Client: What is the target, and where does the binder sit?

Consultant: It is a sugar ABC transporter substrate-binding protein from Chloroflexota. The site combines largely hydrophobic helical surfaces, a strand and neighbouring loops. Every structure and binding change here comes from computer prediction, with nothing measured at the bench.

Client: Here is the target sequence: MRNGKRYLIPLQRAAMLMFYARKPFEEAGLEFPTDDWTFDQFMELATKLTNPEKKMYGLQANGNWFRDIGWIRLTGKQEFDQLYDPKKAMFNQPEIVDIVQKMASDVYYKMKIAPTPADLQGGANTIQTGNVAMKYEGPWFFPALNSPQLREDKKNVPFDIVLMPKIGEGKRRHRGWTEGVALLKGDQLQAAWDFASFMAGEEGNKIYSQITGRIPNTSALIENFWLPVVTERFEVKNGKALLEAFNLSEVDVVGGIPRSKMWSEVVKPVGWDPLIGGSATAAEVLPKVDAGLQAMLDEYWKSKQ

And the starting minibinder, 75 residues long: GLKPNEFVVYNQDGDPIIVKVRKENVEDPVIVRRFYLSILEMKFEAFIARLEAEGGNPSEIEFFKSNLANARGEM

Co-folded model of the target and the binder:
């Protein structure tokens, strides 16, 4: 049982965008993508980078709704009527149906530019193994690809980042958020606040940012530490793209029903599992996802009357 | 849920780590820095243990092992 007030303290920023491994582009004689690229140019590059004989894939697909939000937001559409305290599920819109069909299913079976879930078993056929050119990720992936230790061990993947491509007339919204901690008031509250102040302050942000790549919460630390020190630590040349991705970002849906519950009870079994398995289309499943989520939403809001 | 003087250290994709803070954990800059690094170490160890127990993706396990090594290197 909680026995008092809860305090929420923002610490760092995060956003997701496109990562690309340099070697596949260099070996194919292709130029690296730039921040002004379009979805058609992305698809052309992903197709050109796919070589079945060499087990090379253009894209590592996301495999879930939480990450496929990155494609949905590029269309300028939202899968709910509002992202805070939603009342209506709205996955069944033409732009969402189209991009979800492409990025959650066609990449595996029609276009064949991404390893299937079966291909990924055992950690095979990933961007880290050298088998994938591009992946939608966040700054926590900097150390996973190109930490100083990985470079010393010669197990690194040289890479850079770029904004997600433009889709039509969409507002090019990205997926991003602010990270923080929750603190309950108690008899050691001053010590807890002192620790939270350390985490949110200069030293705590430098520690976490240097380990994980996360964007610090102040302009001073971004300009004086993250851009010059953290990006150089991981050899990221286009670090400004991550800052812009955050500026373009929208949050995941927030409300009385946890996203994890929406996913596990409806969105995964009704929507993404059939899409990922190739057994149904987005046009077939997304109306059913809306129906299942709408039942959850209606029950929640009825309980608040 | 959280108890008095507890807080959670987590990100959106990870499990919460419940931490209890005492005055001695924050009494000077050296101690508070080491305390924070120990919490980050516990966080990455917990993620690795969970993924290994669930038969998780070996590449994700290596990712968190790299984070763990980086955190330990800062100590």
């Amino acid at each position: 049982m909680r026995n008092g007030k809860r305090y929420l303290i923002p610490l760092q920023r995060a956003a997701m965008l496109m990562f690309y491994a340099r070697k596949p582009f260099e070996e194919a004689g292709l130029e690296f993508p730039t921040d002004d690229w379009t979805f058609d140019q992305f698809m052309e590059l992903a197709t050109k980078l796919t070589n079945p004989e060499k087990k090379m894939y253009g894209l590592q697909a996301n495999g879930n709704w939480f990450r496929d939000i990155g494609w949905i937001r590029l269309t300028g559409k939202q899968e709910f009527d509002q992202l805070y305290d939603p009342k209506k599920a709205m996955f069944n819109q033409p732009e969402i149906v189209d991009i979800v069909q492409k990025m959650a299913s066609d990449v595996y079976y029609k276009m064949k530019i991404a390893p299937t879930p079966a291909d990924l078993q055992g950690g095979a056929n990933t961007i880290q193994t050298g088998n994938v050119a591009m992946k939608y990720e966040g700054p926590w992936f900097f150390p996973a690809l190109n930490s100083p230790q990985l470079r010393e061990d010669k197990k690194n993947v040289p890479f850079d980042i770029v904004l997600m491509p433009k889709i039509g007339e969409g507002k090019r919204r990205h997926r991003g958020w602010t990270e923080g901690v929750a603190l309950l008031k108690g008899d050691q509250l001053q010590a807890a606040w002192d620790f939270a102040s350390f985490m949110a302050g200069e030293e705590g942000n430098k520690i976490y940012s240097q380990i994980t790549g996360r964007i610090p919460n102040t302009s001073a630390l971004i300009e004086n530490f993250w851009l010059p020190v953290v990006t150089e630590r991981f050899e990221v040349k286009n670090g400004k793209a991550l800052l812009e991705a955050f500026n373009l970002s929208e949050v995941d849906v927030v409300g009385g029903i946890p996203r994890s519950k929406m996913w596990s009870e409806v969105v995964k079994p009704v929507g993404w599992d059939p899409l990922i398995g190739g057994s149904a289309t987005a046009a077939e499943v997304l109306p059913k996802v809306d129906a299942g989520l709408q039942a959850m939403l209606d029950e929640y809001w009825k309980s608040k009357q | 849920g959280l108890k008095p003087n507890e807080f959670v250290v987590y990100n959106q994709d990870g499990d919460p780590i419940i931490v209890k803070v005492r005055k001695e954990n924050v009494e000077d800059p050296v101690i508070v820095r080491r305390f924070y690094l120990s919490i980050l170490e516990m966080k990455f160890e917990a993620f690795i243990a969970r993924l290994e127990a669930e038969g998780g993706n070996p590449s994700e396990i290596e990712f968190f092992k790299s984070n763990l090594a980086n955190a330990r290197g800062e100590m």

What happens with binder Leu40 to Val and Ser66 to Ala?

Consultant: That variant scores below the start, which remains the parent, the best design so far. Leu40, in binder helix 2, rests against target Tyr208, while Ser66, in helix 3, only grazes target Pro143. Shorter valine may not reach the tyrosine, but the variant has no reliable pose to confirm this.

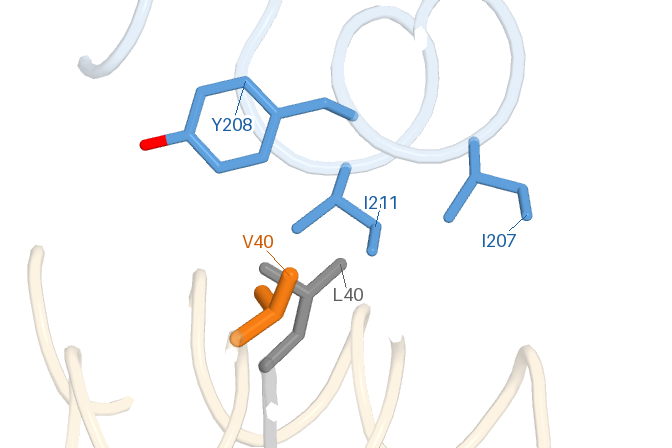
Binder Leu40 to Val near target Ile207, Tyr208 and Ile211, with the old side chain gray, the new one orange and target residues blue. In every panel, a dashed line is a polar contact in that particular model; a bond that most other predictions lack is treated as absent in the text.

Client: And Tyr10 to Arg with Asn70 to Ser?

Consultant: These are predicted to impair binding severely. Tyr10, on binder strand 1, skims target Gly180, and Asn70, in helix 3, lies against target Ile211. Serine might give up that packing, or arginine's charge might fit poorly; the variant cannot be placed with confidence.

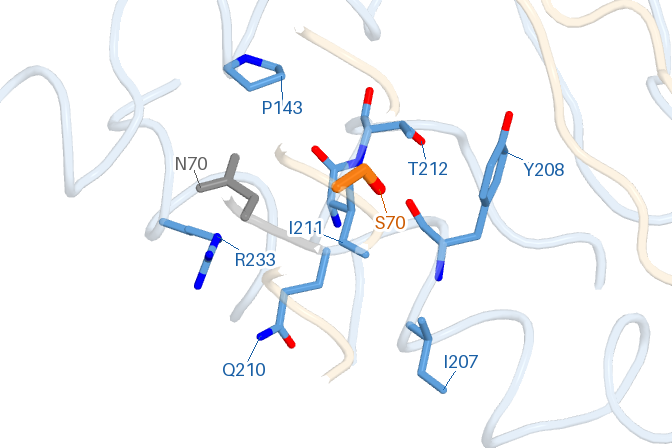
Binder Asn70 to Ser, overlaid on the parent's pose, near target Pro143, Gln210 and Ile211.

Client: How about Leu2 to Ile and Val26 to Ser?

Consultant: The pair scores far below the parent. Binder loop residue Leu2 contacts target Ala182 and Leu184, and Val26, in helix 1, nestles against target Ala191, Asp194 and Phe195. A small polar serine probably suits that mostly greasy patch badly, though the new pose is uncertain and neither substitution is isolated.

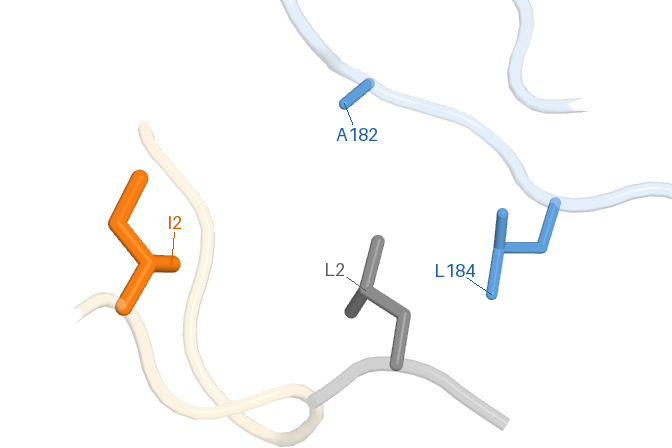
Binder Leu2 to Ile, overlaid on the parent's pose, beside target Ala182 and Leu184.

Client: What about Ile39 to Val with Ser66 to Ile?

Consultant: They are expected to help, and this variant becomes the parent. In binder helix 2, Val39 still meets target Phe195. Ile66 packs against target Ala144, where serine hardly reached the target, so added hydrophobic contact is a plausible reason. The gain comes despite lost hydrogen bonds to target Gln128 and Gln210, and belongs to the pair.

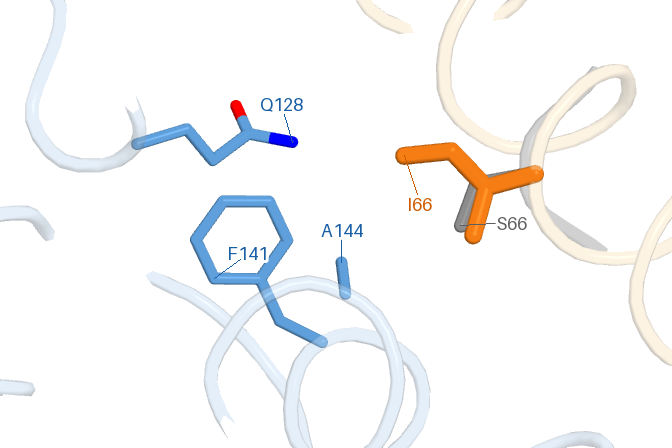
Binder Ser66 to Ile, with the old binder overlaid on the new pose, near target Gln128, Phe141 and Ala144.

Client: And Asn5 to Thr with Phe7 to Ile, both on strand 1?

Consultant: This is predicted to improve binding, so both carry forward. In the parent, Asn5 touches target Gln188; threonine also reaches target Gly186, Leu189 and Ala192, and hydrogen bonds to the backbone of Gln188 and Leu189. Ile7 keeps target Leu183 and Phe195 but lets go of Val181 and Met199. Binder Lys3 gains a backbone bond with target Asp187. Both new residues are beta-branched, which may steady the strand.

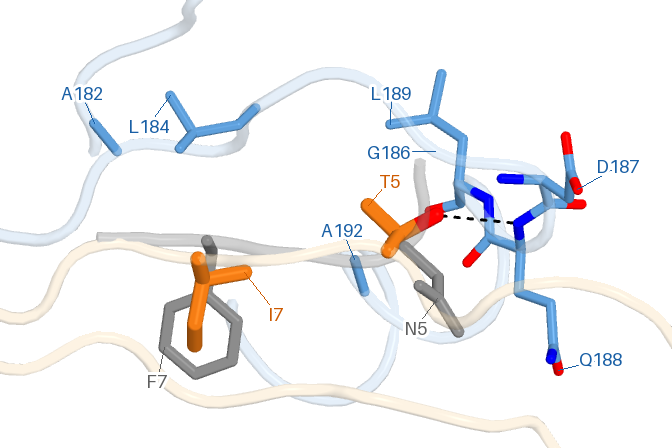
Binder Asn5 to Thr and Phe7 to Ile near target Leu184, Gly186, Gln188, Leu189 and Ala192.

Client: What do Leu2 to Val and Tyr10 to Arg do?

Consultant: They score about level with the parent, which stays. Val2 keeps target Gln188 but loses Asp187. In this parent, Tyr10 hydrogen bonds to target Arg6 and Gly180 and packs against Leu8, Val181 and Ala182, whereas arginine merely brushes Gly180. The contacts don't explain why that costs so little. This tolerance casts suspicion on Asn70 to Ser in the earlier pairing, although the parent differed.

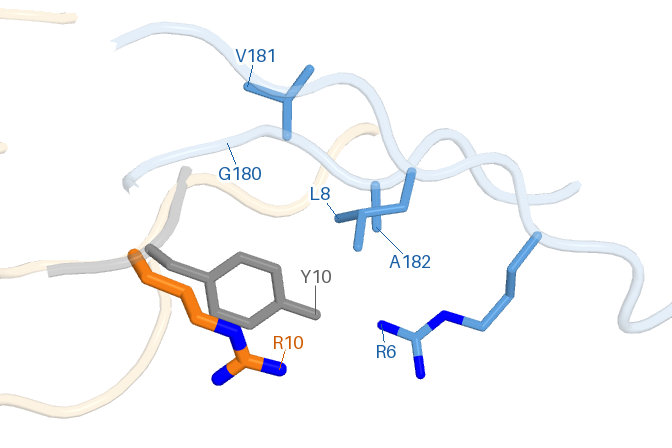
Binder Tyr10 to Arg among target Arg6, Leu8, Gly180, Val181 and Ala182.

Client: And Val8 to Leu with Gln12 to Val?

Consultant: Predicted binding is essentially unchanged, and neither is kept. On binder strand 1, leucine preserves the packing with target Leu184 and the backbone bond to Ala182, which needs no particular side chain. In the following loop, Val12 retains target Trp177 but loses glutamine's hydrogen bonds to Asp252 and Arg259, suggesting those are dispensable.

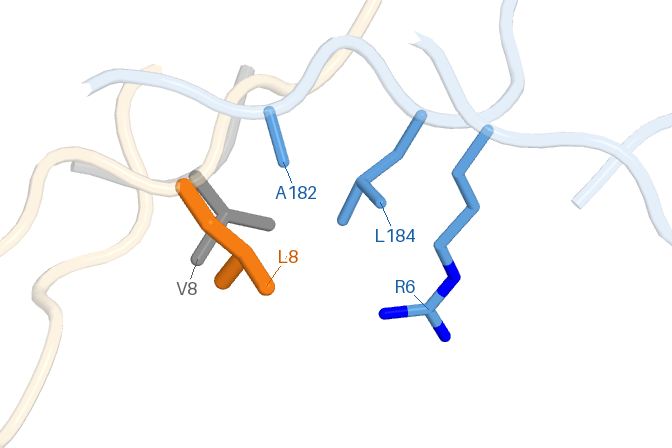
Binder Val8 to Leu beside target Arg6, Ala182 and Leu184.

Client: How does Arg33 to Trp with Asn70 to Leu fare?

Consultant: It is expected to hurt badly. Arg33, in binder helix 2, leans on target Ile207, while Asn70 now only skirts target Pro143 and Ile211. Both substitutions trade polar groups for hydrophobic ones, and no dependable pose results. Tryptophan may be too bulky, or position 70 may matter more than its light contact suggests.

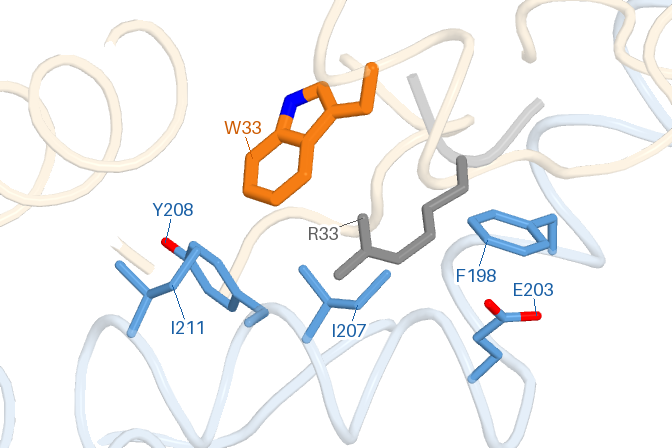
Binder Arg33 to Trp, overlaid on the parent's pose, near target Phe198, Glu203 and Ile207.

Client: What of Tyr10 to His and Glu60 to Leu?

Consultant: That variant scores far below the parent, and its placement is unreliable. Glu60, in binder helix 3, forms a salt bridge with target Arg67, despite sitting near the like-charged Glu137. Leucine cannot make that bridge. Since position 10 tolerated arginine in this parent, the lost charge is the likelier cause, though histidine may also disturb tyrosine's contacts.

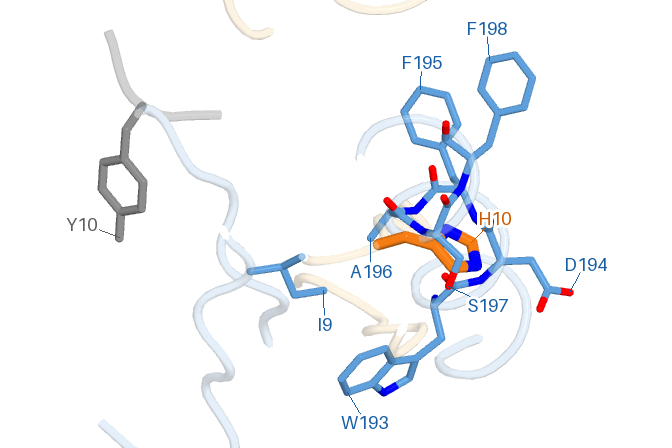
Binder Tyr10 to His, overlaid on the parent's pose, with target Ile9, Trp193, Phe195 and Phe198.

Client: And Lys23 to Ala with Leu37 to Arg?

Consultant: They are predicted to impair binding greatly, leaving no trustworthy pose. Lys23, in binder helix 1, bonds to target Gln188 through its backbone, which alanine could also do. Leu37, in helix 2, sits at the fringe of target Ile207 and Ile211. A charge beside those hydrophobic residues may be unwelcome, but such slight contacts leave the cause unclear.

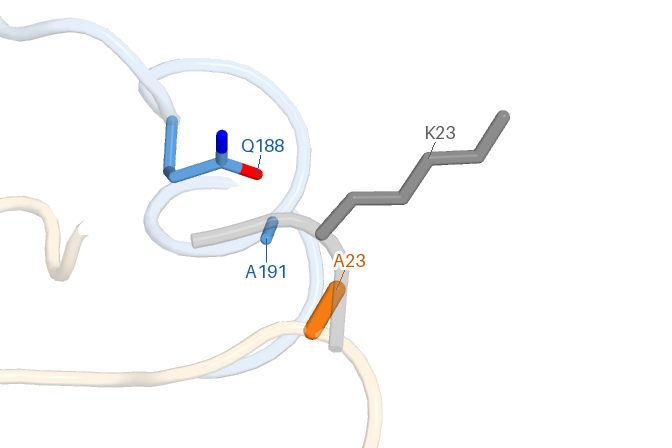
Binder Lys23 to Ala near target Gln188 and Ala191.

Client: What happens with Val8 to Ala and Phe63 to Ala?

Consultant: This variant scores far above the parent and replaces it. Ala8 keeps the backbone bond to target Ala182 but leaves Leu184. In binder helix 3, Phe63 touched target Trp140, Phe141 and Ala144; alanine touches only Phe141. Meanwhile binder Gln12 exchanges its bonds to target Asp252 and Arg259 for Arg175 and Arg214, and settles against Trp140. Smaller side chains perhaps let the binder seat better, though neither earns the credit alone.

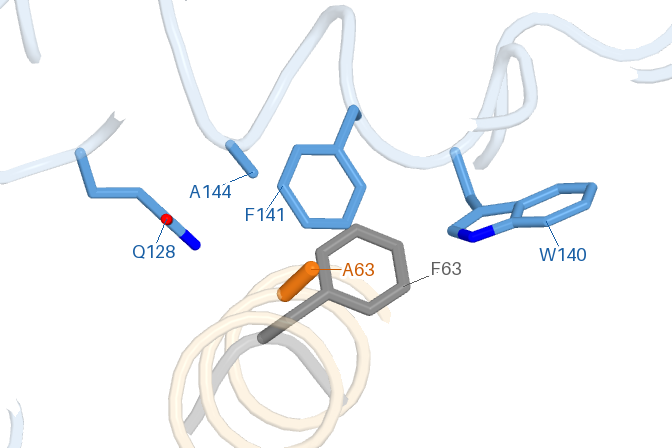
Binder Phe63 to Ala near target Gln128, Trp140, Phe141 and Ala144.

Client: And Ala8 to Val with Phe35 to Val?

Consultant: Those are expected to hurt, so the parent stands. Val8 regains target Leu184, and binder Gln12 returns to its former partners, hinting that position 8 influences how that loop sits. In binder helix 2, Val35 still meets target Phe195 but offers no aromatic ring. Either change could be responsible.

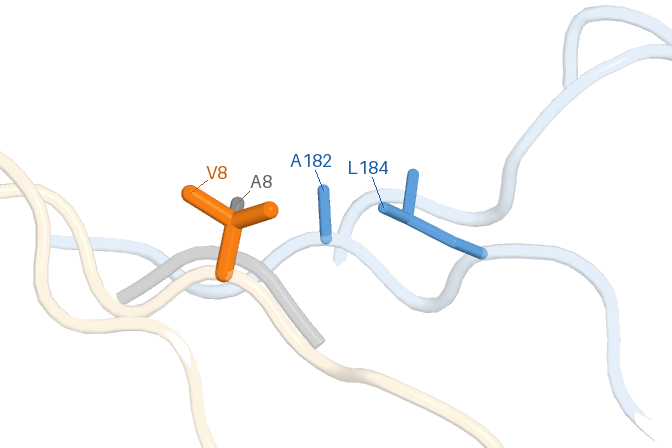
Binder Ala8 to Val beside target Ala182 and Leu184.

Client: How about Glu54 to Met and Glu74 to Leu?

Consultant: They make little predicted difference and are not carried forward. In binder helix 2, Met54 trades a hydrogen bond to target Trp263 for packing against Phe66. In helix 3, Leu74 contacts target Ile211 as glutamate did. Neither charge appears essential, although opposing effects could cancel.

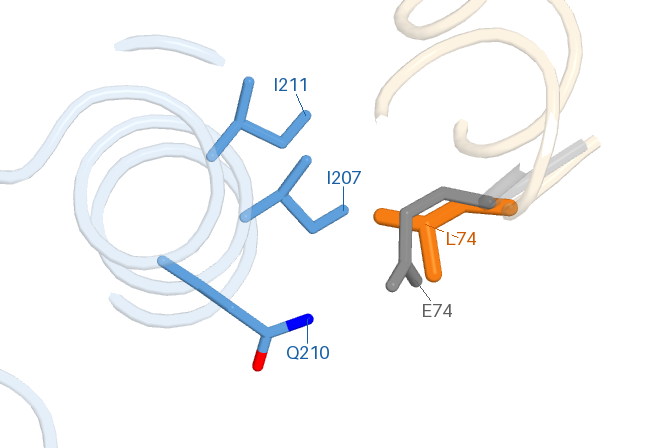
Binder Glu74 to Leu near target Ile207, Gln210 and Ile211.

Client: And Val26 to Tyr with Val32 to Thr?

Consultant: The pair scores below the parent. Tyr26 keeps target Asp194 and Phe195 but loses Ala191. Thr32, in binder helix 2, stays against target Phe195 and Phe198, where its hydroxyl is probably less suitable than valine's methyl. Binder Arg33 also loses a salt bridge to target Glu203.

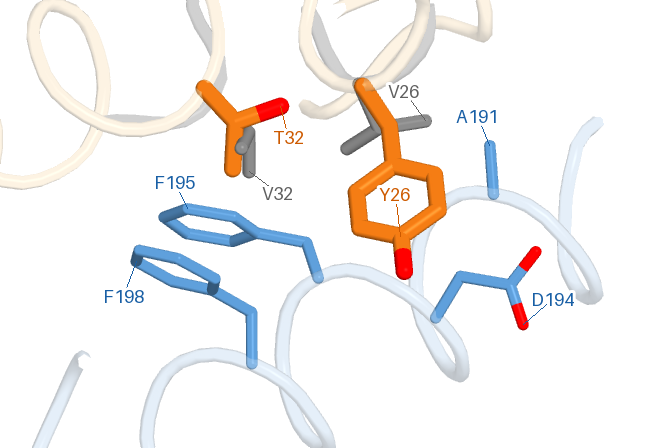
Binder Val26 to Tyr and Val32 to Thr against target Ala191, Asp194, Phe195 and Phe198.

Client: Which design ranks highest overall?

Consultant: The one carrying Thr5, Ile7, Ala8, Val39, Ala63 and Ile66. It scores far above the start, with a confidently predicted interface: GLKPTEIAVYNQDGDPIIVKVRKENVEDPVIVRRFYLSVLEMKFEAFIARLEAEGGNPSEIEAFKINLANARGEM

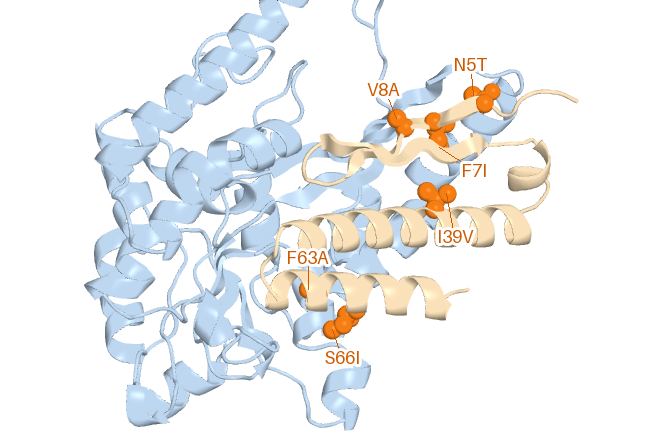
The whole final complex, target pale blue and binder pale orange, with side chains that differ from the start as orange spheres.

Client: So what does this target want from a binder?

Consultant: The predictions favor a hydrophobic cluster around target Phe195, built from binder Ile7, Val21, Val26, Val32, Phe35, Tyr36 and Val39, with Leu40 against target Tyr208. They favor a strand that pairs with the target's backbone, with threonine at binder position 5 and alanine at 8. In helix 3, they prefer small Ala63 by target Phe141, hydrophobic Ile66 by target Ala144, and acidic Glu60 facing target Arg67 and Lys135.

Because the substitutions come in pairs, single-position lessons are tentative. Still, the predictions argue against serine or tyrosine at binder position 26, polarity at 32, tryptophan at 33, arginine at 37, shrinking 35 or 40, and replacing Glu60 or Asn70.